Biochemist: The target is a DNA-binding transcriptional regulator of the MarR family from Actinomycetes, and the binder is a 63-residue minibinder.
Target: MGTRWLGEAQLAAWLPLIAVVERLPTVLDAQLRRDAGLTHFEYMVLAMLSEADGATLQMTDLARRTDATLPRLSHVVARLEARGAVTRSTSPTDRRATVVTLTDAGGDVVRAAAPGHVAQVRRSVFDVLDEEQVEQLRGIASAVLARLEEDGRQPRRTVGGSVRQDAEPPAEPPANPPANPPSSATGPGRPSR
Starting binder: SRREEAERLLEELRRRARRRGDNKYHAYLIFLMAVAVEEAGDDEEAIEELIDIFEKILERYLP

Predicted structure:
């Protein structure tokens, strides 16, 4: 009947994991702003355009690939266009569709930003891990990501005959609310157990 | 040349990522590898390291 709460070992792993999930984007964003004048999201948009055919994607496609709402993406694209990194135009095959194209200047900006961004990734994550820990991280992250991607897909599996619905629900994570490290602690970091 | 082999492997990585839906994480990875190939220039040791990396990614992560 009751909730399957996290055990001590699961809590001890969950708290640093969720803290990393919340802090790492901020750290990467700060580095890119400082070194390239880009947010992390802007960097991802430019990198994605750089790898697309003709360096061009439709706005709706770009929103889908970045998991962004169209209004958020449109705001970001407007900022990138104002600095000359991209252009917007009407799709040649559908006048109702807007396409975004990376300019030569935008390509130069994102390419120049990549080495410093890699340096930040190494500093934030890989410089504090040994080779065994890197392999463990790969396995752990791959397993969790696979579950998250499975839950995001439509549930039509090719397994025949099941009377049950297969996929359900973005079930709430089975986590307790984050432990409440009160902000009244004066230390720089969160307590860890 | 070995640089041409690195570029061929990078293009194969692009092709396999497209078959998988071309999501933002694949684009992120491939973009970094493309920049790494350009940065390596004519440095043969760097190119060989990239070839080894690309072959392992193709084998393990984008079969």
């Amino acid at each position: 009947m009751g909730t399957r709460w996290l055990g001590e070992a699961q809590l001890a792993a969950w708290l640093p994991l969720i803290a990393v999930v919340e802090r790492l984007p901020t750290v990467l964003d700060a580095q890119l702003r400082r070194d390239a004048g880009l947010t992390h999201f802007e960097y991802m948009v430019l990198a994605m355009l750089s790898e697309a055919d003709g360096a061009t994607l439709q706005m709706t496609d770009l929103a889908r690939r970045t998991d962004a709402t169209l209004p958020r993406l449109s705001h970001v694209v407007a900022r990138l266009e104002a600095r000359g990194a991209v252009t917007r135009s009407t799709s040649p095959t559908d006048r109702r569709a807007t396409v975004v194209t990376l300019t030569d200047a935008g390509g130069d900006v994102v390419r120049a930003a990549a080495p410093g961004h890699v340096a930040q990734v190494r500093r934030s994550v890989f410089d504090v891990l040994d080779e065994e820990q890197v392999e463990q991280l790969r396995g752990i992250a791959s397993a969790v990501l696979a579950r998250l991607e499975e839950d995001g897909r439509q549930p039509r599996r090719t397994v025949g005959g099941s009377v049950r619905q297969d996929a359900e629900p973005p079930a709430e994570p089975p986590a307790n609310p984050p432990a409440n490290p009160p902000s009244s602690a004066t230390g720089p970091g969160r307590p860890s157990r | 040349s070995r640089r041409e082999e690195a570029e061929r492997l990078l293009e194969e990585l692009r092709r396999r990522a497209r078959r998988r839906g071309d999501n933002k994480y694949h684009a992120y990875l491939i973009f970094l590898m493309a920049v790494a190939v350009e940065e390596a220039g004519d440095d043969e040791e760097a190119i060989e390291e990239l070839i080894d990396i690309f072959e392992k990614i193709l084998e393990r992560y984008l079969p």
Where do they meet?

Structural biologist: Every structure and ranking here is computed; no measured affinity stands behind them. In the model, the target offers a greasy patch (Y43, M44, A47, M48, V110, A114, V118) edged by charge: acidic E51, D53 and D67, basic R65 and R111. The binder's helix 2 covers most of it, with F31 at the centre. From helix 1, R14 and R18 form salt bridges with E51 and D53.

Biochemist: The first candidate is F31M/A34M/V35I, all on helix 2. F31 packs against target Y43, A47, S50, V110 and R111, V35 against R111 and A114, and A34 only grazes E51. How does it fare?

Structural biologist: It scores below the starting design, which remains the incumbent. The model gives no pose worth trusting, so there are no new contacts to read. One possible reason is the loss of the flat aromatic ring at 31, but three replacements came together.

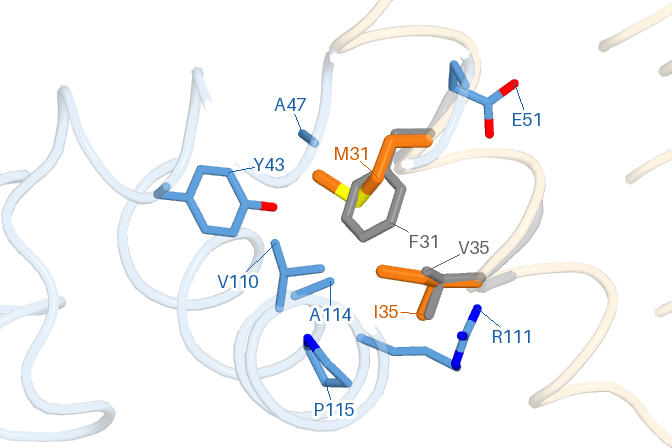
Binder replacements F31M and V35I near target residues Y43, A47, V110, R111 and A114, with the old side chains gray, the new ones orange and the target's residues blue. These views use one predicted model apiece and draw its polar contacts as dashes; the discussion ignores those that don't recur across predictions.

Biochemist: Next is A27I alone. A27, on helix 2, touches only target M48.

Structural biologist: This candidate scores above the incumbent and takes its place. I27 reaches M44, A47, M48 and E51, and the pose shifts a little. The likely reason is size: a bigger greasy side chain covers more of a greasy surface.

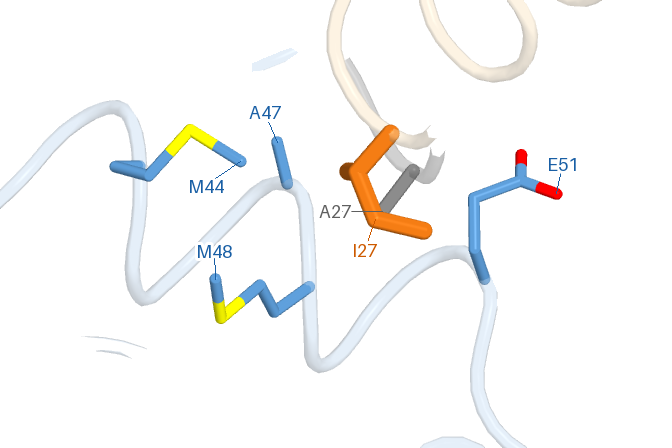
Binder replacement A27I beside target residues M44, A47, M48 and E51.

Biochemist: Now R14H/F31Y/E38Q, built on I27. R14 pairs with target E51 and E38 with target R111, both as salt bridges, while F31 sits in its pocket, now touching E51 too.

Structural biologist: It scores far below, and the incumbent stays. Again there is no reliable pose. Glutamine has no charge to offer R111, and histidine is a weaker partner for E51 than arginine, so lost charge pairing may contribute. The tyrosine's share can't be separated out.

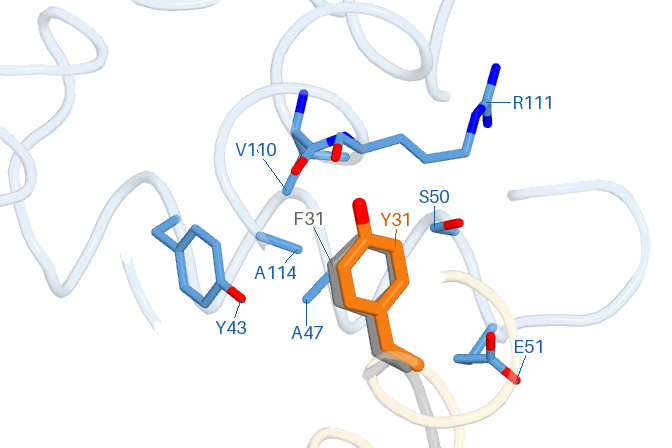
Binder replacement F31Y among target residues Y43, A47, S50, E51, V110, R111 and A114.

Biochemist: L29A is a single replacement on helix 2, where L29 has no lasting contact with the target. Does it matter?

Structural biologist: It does: the candidate scores below the incumbent, which is kept. A29 touches nothing on the target either, and although the pose moves, Y28 even gains packing on M48. The interface contacts don't explain the drop. Perhaps the leucine helps hold the binder itself together.

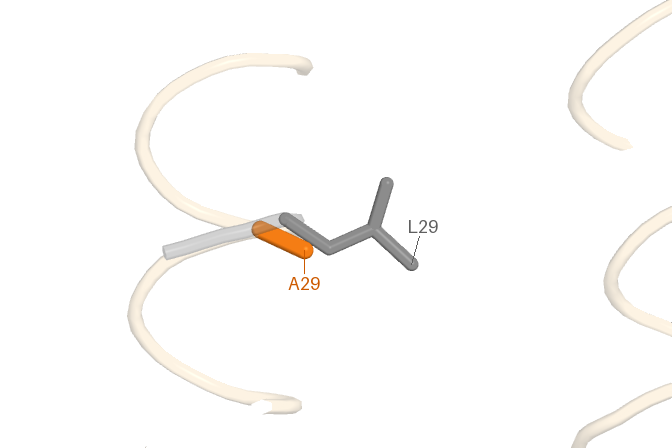
Binder replacement L29A, with no target residue close enough to be drawn.

Biochemist: Then A17V/Y25Q/E39V. A17 on helix 1 and Y25 on helix 2 have no steady target contact, and E39 only brushes P115.

Structural biologist: The trio scores above the incumbent and is carried forward. None of the new side chains gains a contact of its own; V39 still just brushes P115. After a shift in pose, though, I27 also packs on R65, and Y28 packs on Y43 and hydrogen-bonds to it. Why these replacements favor that pose is unclear, and no single one can take the credit.

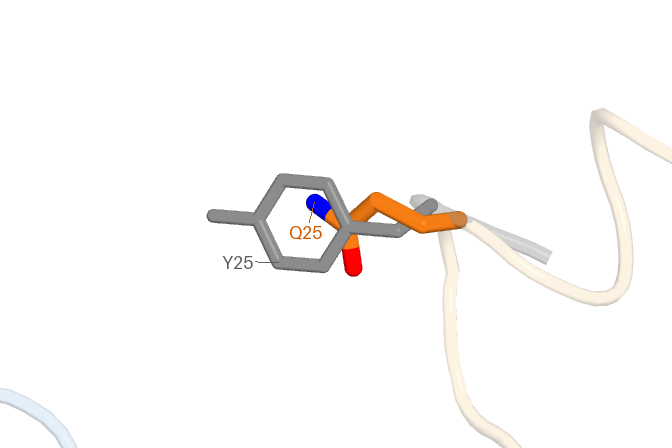
Binder replacement Y25Q, with no target residue close enough to be drawn.

Biochemist: P63I changes the binder's final residue, which lies in a loop away from the target.

Structural biologist: It scores level with the incumbent, so it isn't adopted. I63 stays clear of the target too. The pose shifts and K24 picks up packing on T66, with no visible benefit. A chain end outside the interface probably has little to say.

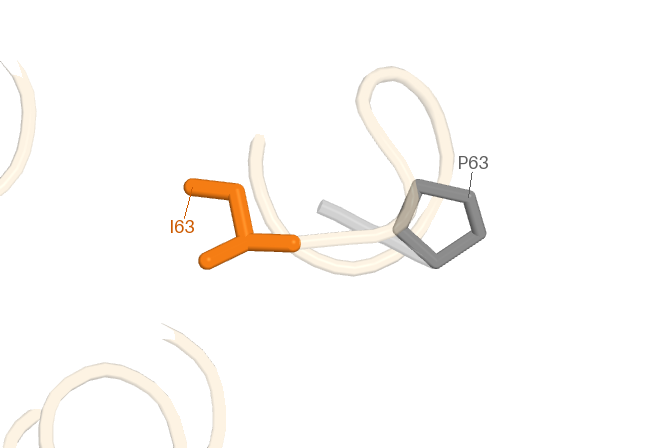
Binder replacement P63I, with no target residue close enough to be drawn.

Biochemist: Next comes R15E/I30V/A34D. R15, on helix 1, has no steady target contact; on helix 2, I30 packs on E51 and A34 barely meets it.

Structural biologist: This one scores above and becomes the incumbent. D34 forms a salt bridge with R111, although it also sits close to E51, which carries the same negative charge. V30 keeps the packing on E51, and E15 still touches nothing. K24 now packs on T66 and F31 on E51. The new charge pair with R111 is a plausible gain, but it arrived in company.

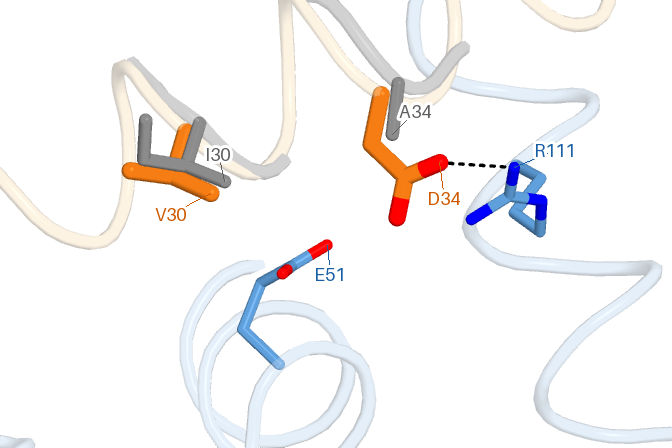
Binder replacements I30V and A34D beside target residues E51 and R111.

Biochemist: Q25S/F31H/E38W follows. Q25 has no steady target contact, E38 holds its salt bridge with R111, and F31 now packs on Y43, A47, S50, E51, V110, R111 and A114.

Structural biologist: It scores below, so the incumbent stands. H31 hydrogen-bonds to Y43 and S50 but no longer packs on V110, R111 or A114. W38 packs on R111 and P191 in place of the salt bridge, and K24 loses its packing on M44, M48 and T66. Probably the smaller, more polar ring fills the greasy pocket less well, though the changes at 25 and 38 cloud the picture.

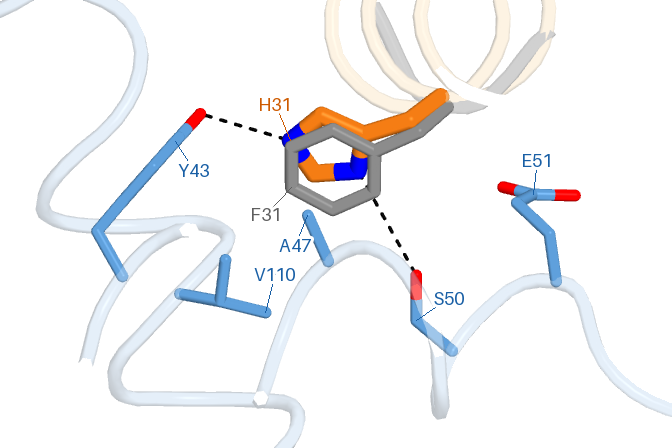
Binder replacement F31H near target residues Y43, A47, S50, E51 and V110.

Biochemist: R18K/D52E/E55R keeps a positive charge at 18, where R18 pairs with target D53. D52 and E55, on helix 3, don't steadily touch the target.

Structural biologist: It scores level, and the incumbent is retained. K18 keeps the salt bridge with D53, and positions 52 and 55 remain out of contact. Either basic side chain seems able to answer that aspartate.

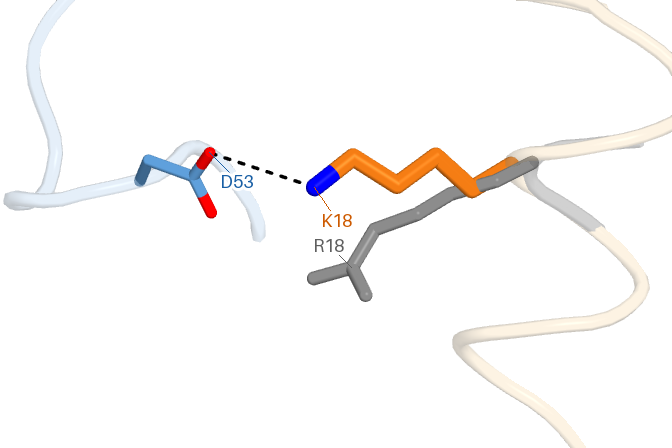
Binder replacement R18K beside target residue D53.

Biochemist: What of R18A/I27M/V30R? R18 pairs with D53, I27 packs on M48, E51 and R65, and V30 packs on E51.

Structural biologist: It scores below and is dropped. R30 does gain a salt bridge with E51 and a hydrogen bond to its backbone. But A18 cannot pair with D53, M27 loses R65, R14 loses its salt bridge with E51, and K24 comes off M44 and M48. One new charge pair apparently doesn't repay those losses.

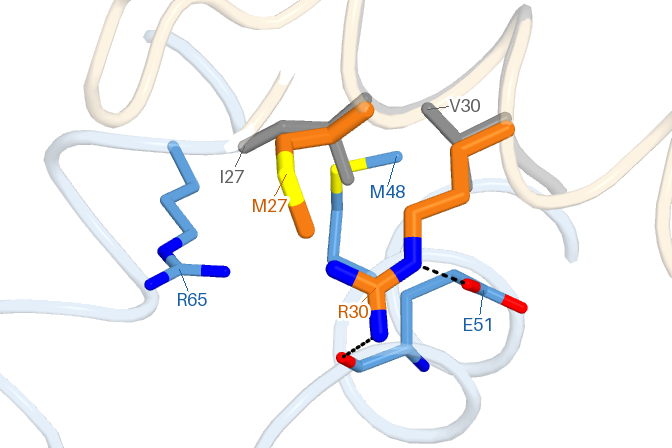
Binder replacements I27M and V30R near target residues M48, E51 and R65.

Biochemist: R18I/F31L/E38D touches three contact positions: the D53 salt bridge, the central pocket and the R111 salt bridge.

Structural biologist: It scores far below, leaving the incumbent in place, and no dependable pose emerges. Isoleucine cannot pair with D53, leucine has no ring, and aspartate keeps the charge on a shorter side chain. Which of these hurts most is unknown.

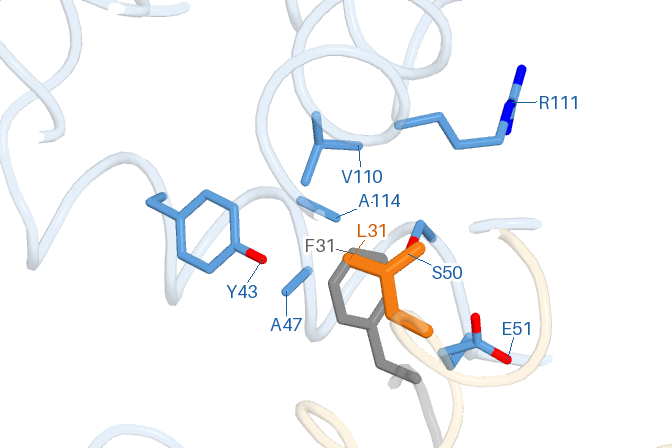
Binder replacement F31L among target residues Y43, A47, S50, E51, V110, R111 and A114.

Biochemist: F31M comes back, this time alone, in that same pocket from Y43 to A114.

Structural biologist: It scores far below, and the incumbent holds. The pose can't be trusted, so the contacts are silent, but here the drop belongs to position 31 alone. Methionine is greasy too, which suggests that the aromatic ring itself matters.

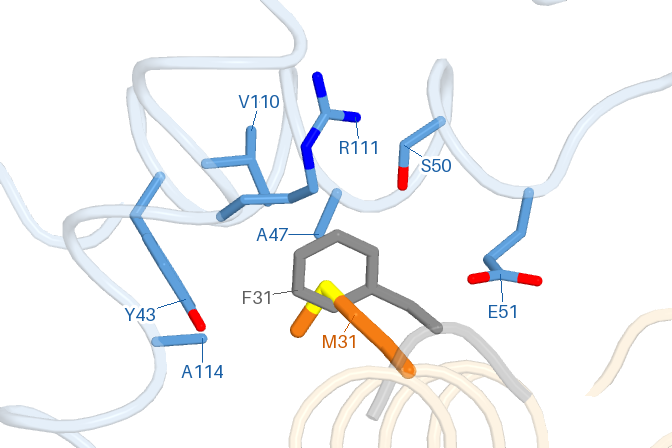
Binder replacement F31M among target residues Y43, A47, S50, E51, V110, R111 and A114.

Biochemist: K24R/F31R/E38Q puts a charge into the pocket. K24 packs on M44, M48 and T66, and E38 pairs with R111.

Structural biologist: It scores far below; the incumbent stays, and no credible pose appears. An arginine at 31 would put positive charge among greasy residues and near R111, a likely problem, while Q38 gives up a charge pair.

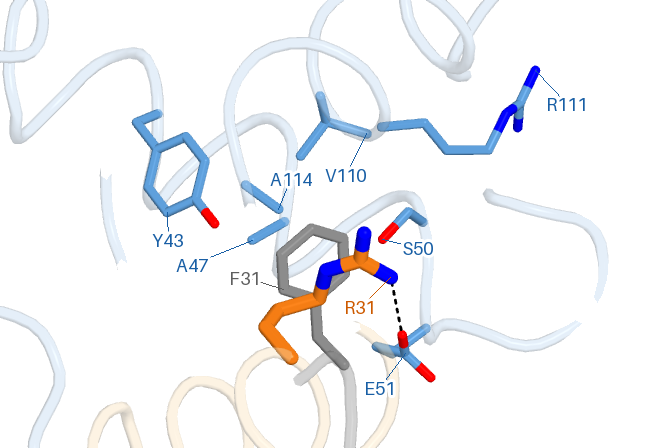
Binder replacement F31R among target residues Y43, A47, S50, E51, V110, R111 and A114.

Biochemist: And Q25R/Y28K/V35A? Q25 is out of contact, Y28 hydrogen-bonds to Y43 and packs on Y43, M44 and A47, and V35 packs on R111 and A114.

Structural biologist: It scores far below and is not adopted. With no confident pose, the cause is an inference: lysine lacks tyrosine's ring, and alanine offers less greasy surface than valine.

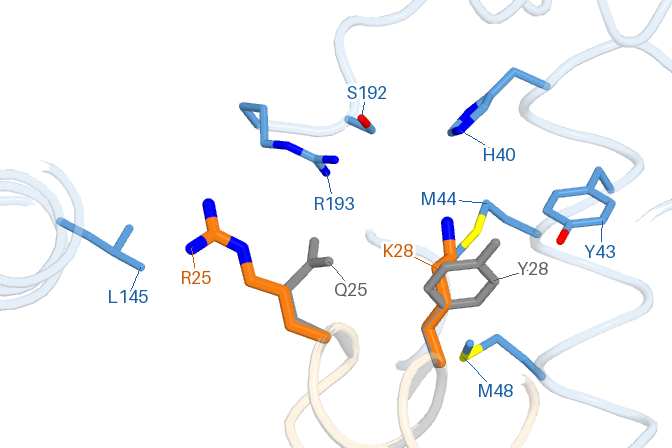
Binder replacements Q25R and Y28K, with target residues including H40, Y43, M44 and M48.

Biochemist: L32S is a single replacement on helix 2, where L32 packs on V118.

Structural biologist: It scores below, and the incumbent remains. S32 hardly meets V118. I27 gains M44 and A47 but loses R65, Y28 hydrogen-bonds to H40, and K24 leaves M44 and M48. A small polar side chain is probably a poor match for a valine.

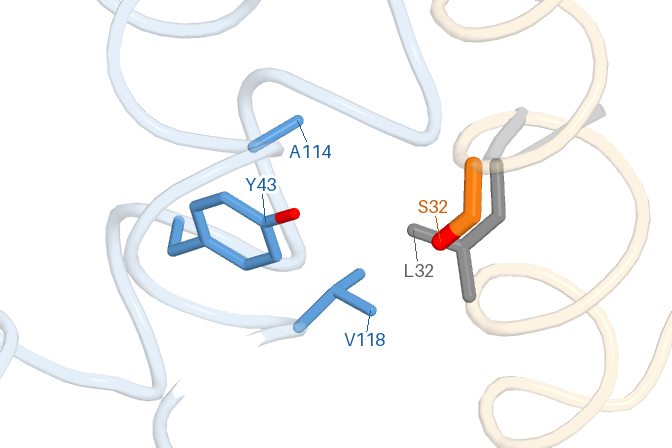
Binder replacement L32S near target residues Y43, A114 and V118.

Biochemist: No candidates remain. Which design stands?

Structural biologist: The one that brought in R15E/I30V/A34D, on top of A27I and A17V/Y25Q/E39V. It scores far above the starting design, by prediction only.
Final binder: SRREEAERLLEELRERVRRRGDNKQHIYLVFLMDVAVEVAGDDEEAIEELIDIFEKILERYLP

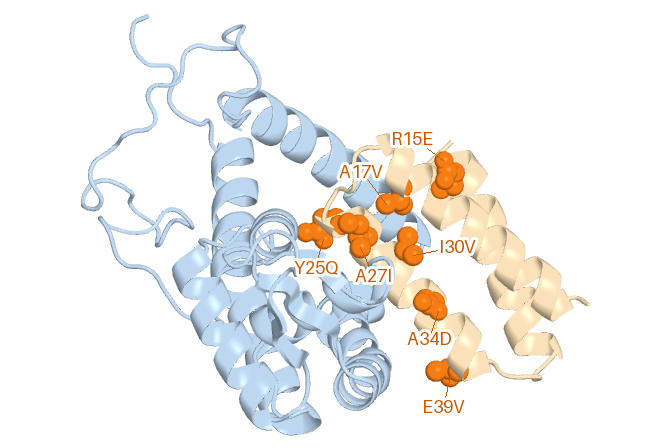
The whole final complex, target pale blue and binder pale orange, with the side chains that differ from the start as orange spheres.

Biochemist: So what does this target want from a binder?

Structural biologist: The predictions favor a greasy helix face with charges at its rim. At 31, keep phenylalanine: methionine alone fell far, and tyrosine, histidine, leucine and arginine all sat in losing candidates. At 27, isoleucine beats alanine; at 32, leucine beats serine. Keep L29 as well, even though it doesn't touch the target.

Around that core, match charges. Position 18 wants a basic side chain for D53, and lysine seems as good as arginine. E38 faces R111, and every candidate that replaced it lost, always alongside other changes. D34 probably helps with R111 too, and R14 suits E51. Y28, K24 and V35 look worth keeping, on evidence from mixed candidates only. Avoid polar or charged side chains in the greasy centre, and don't trade several established contacts for one new salt bridge.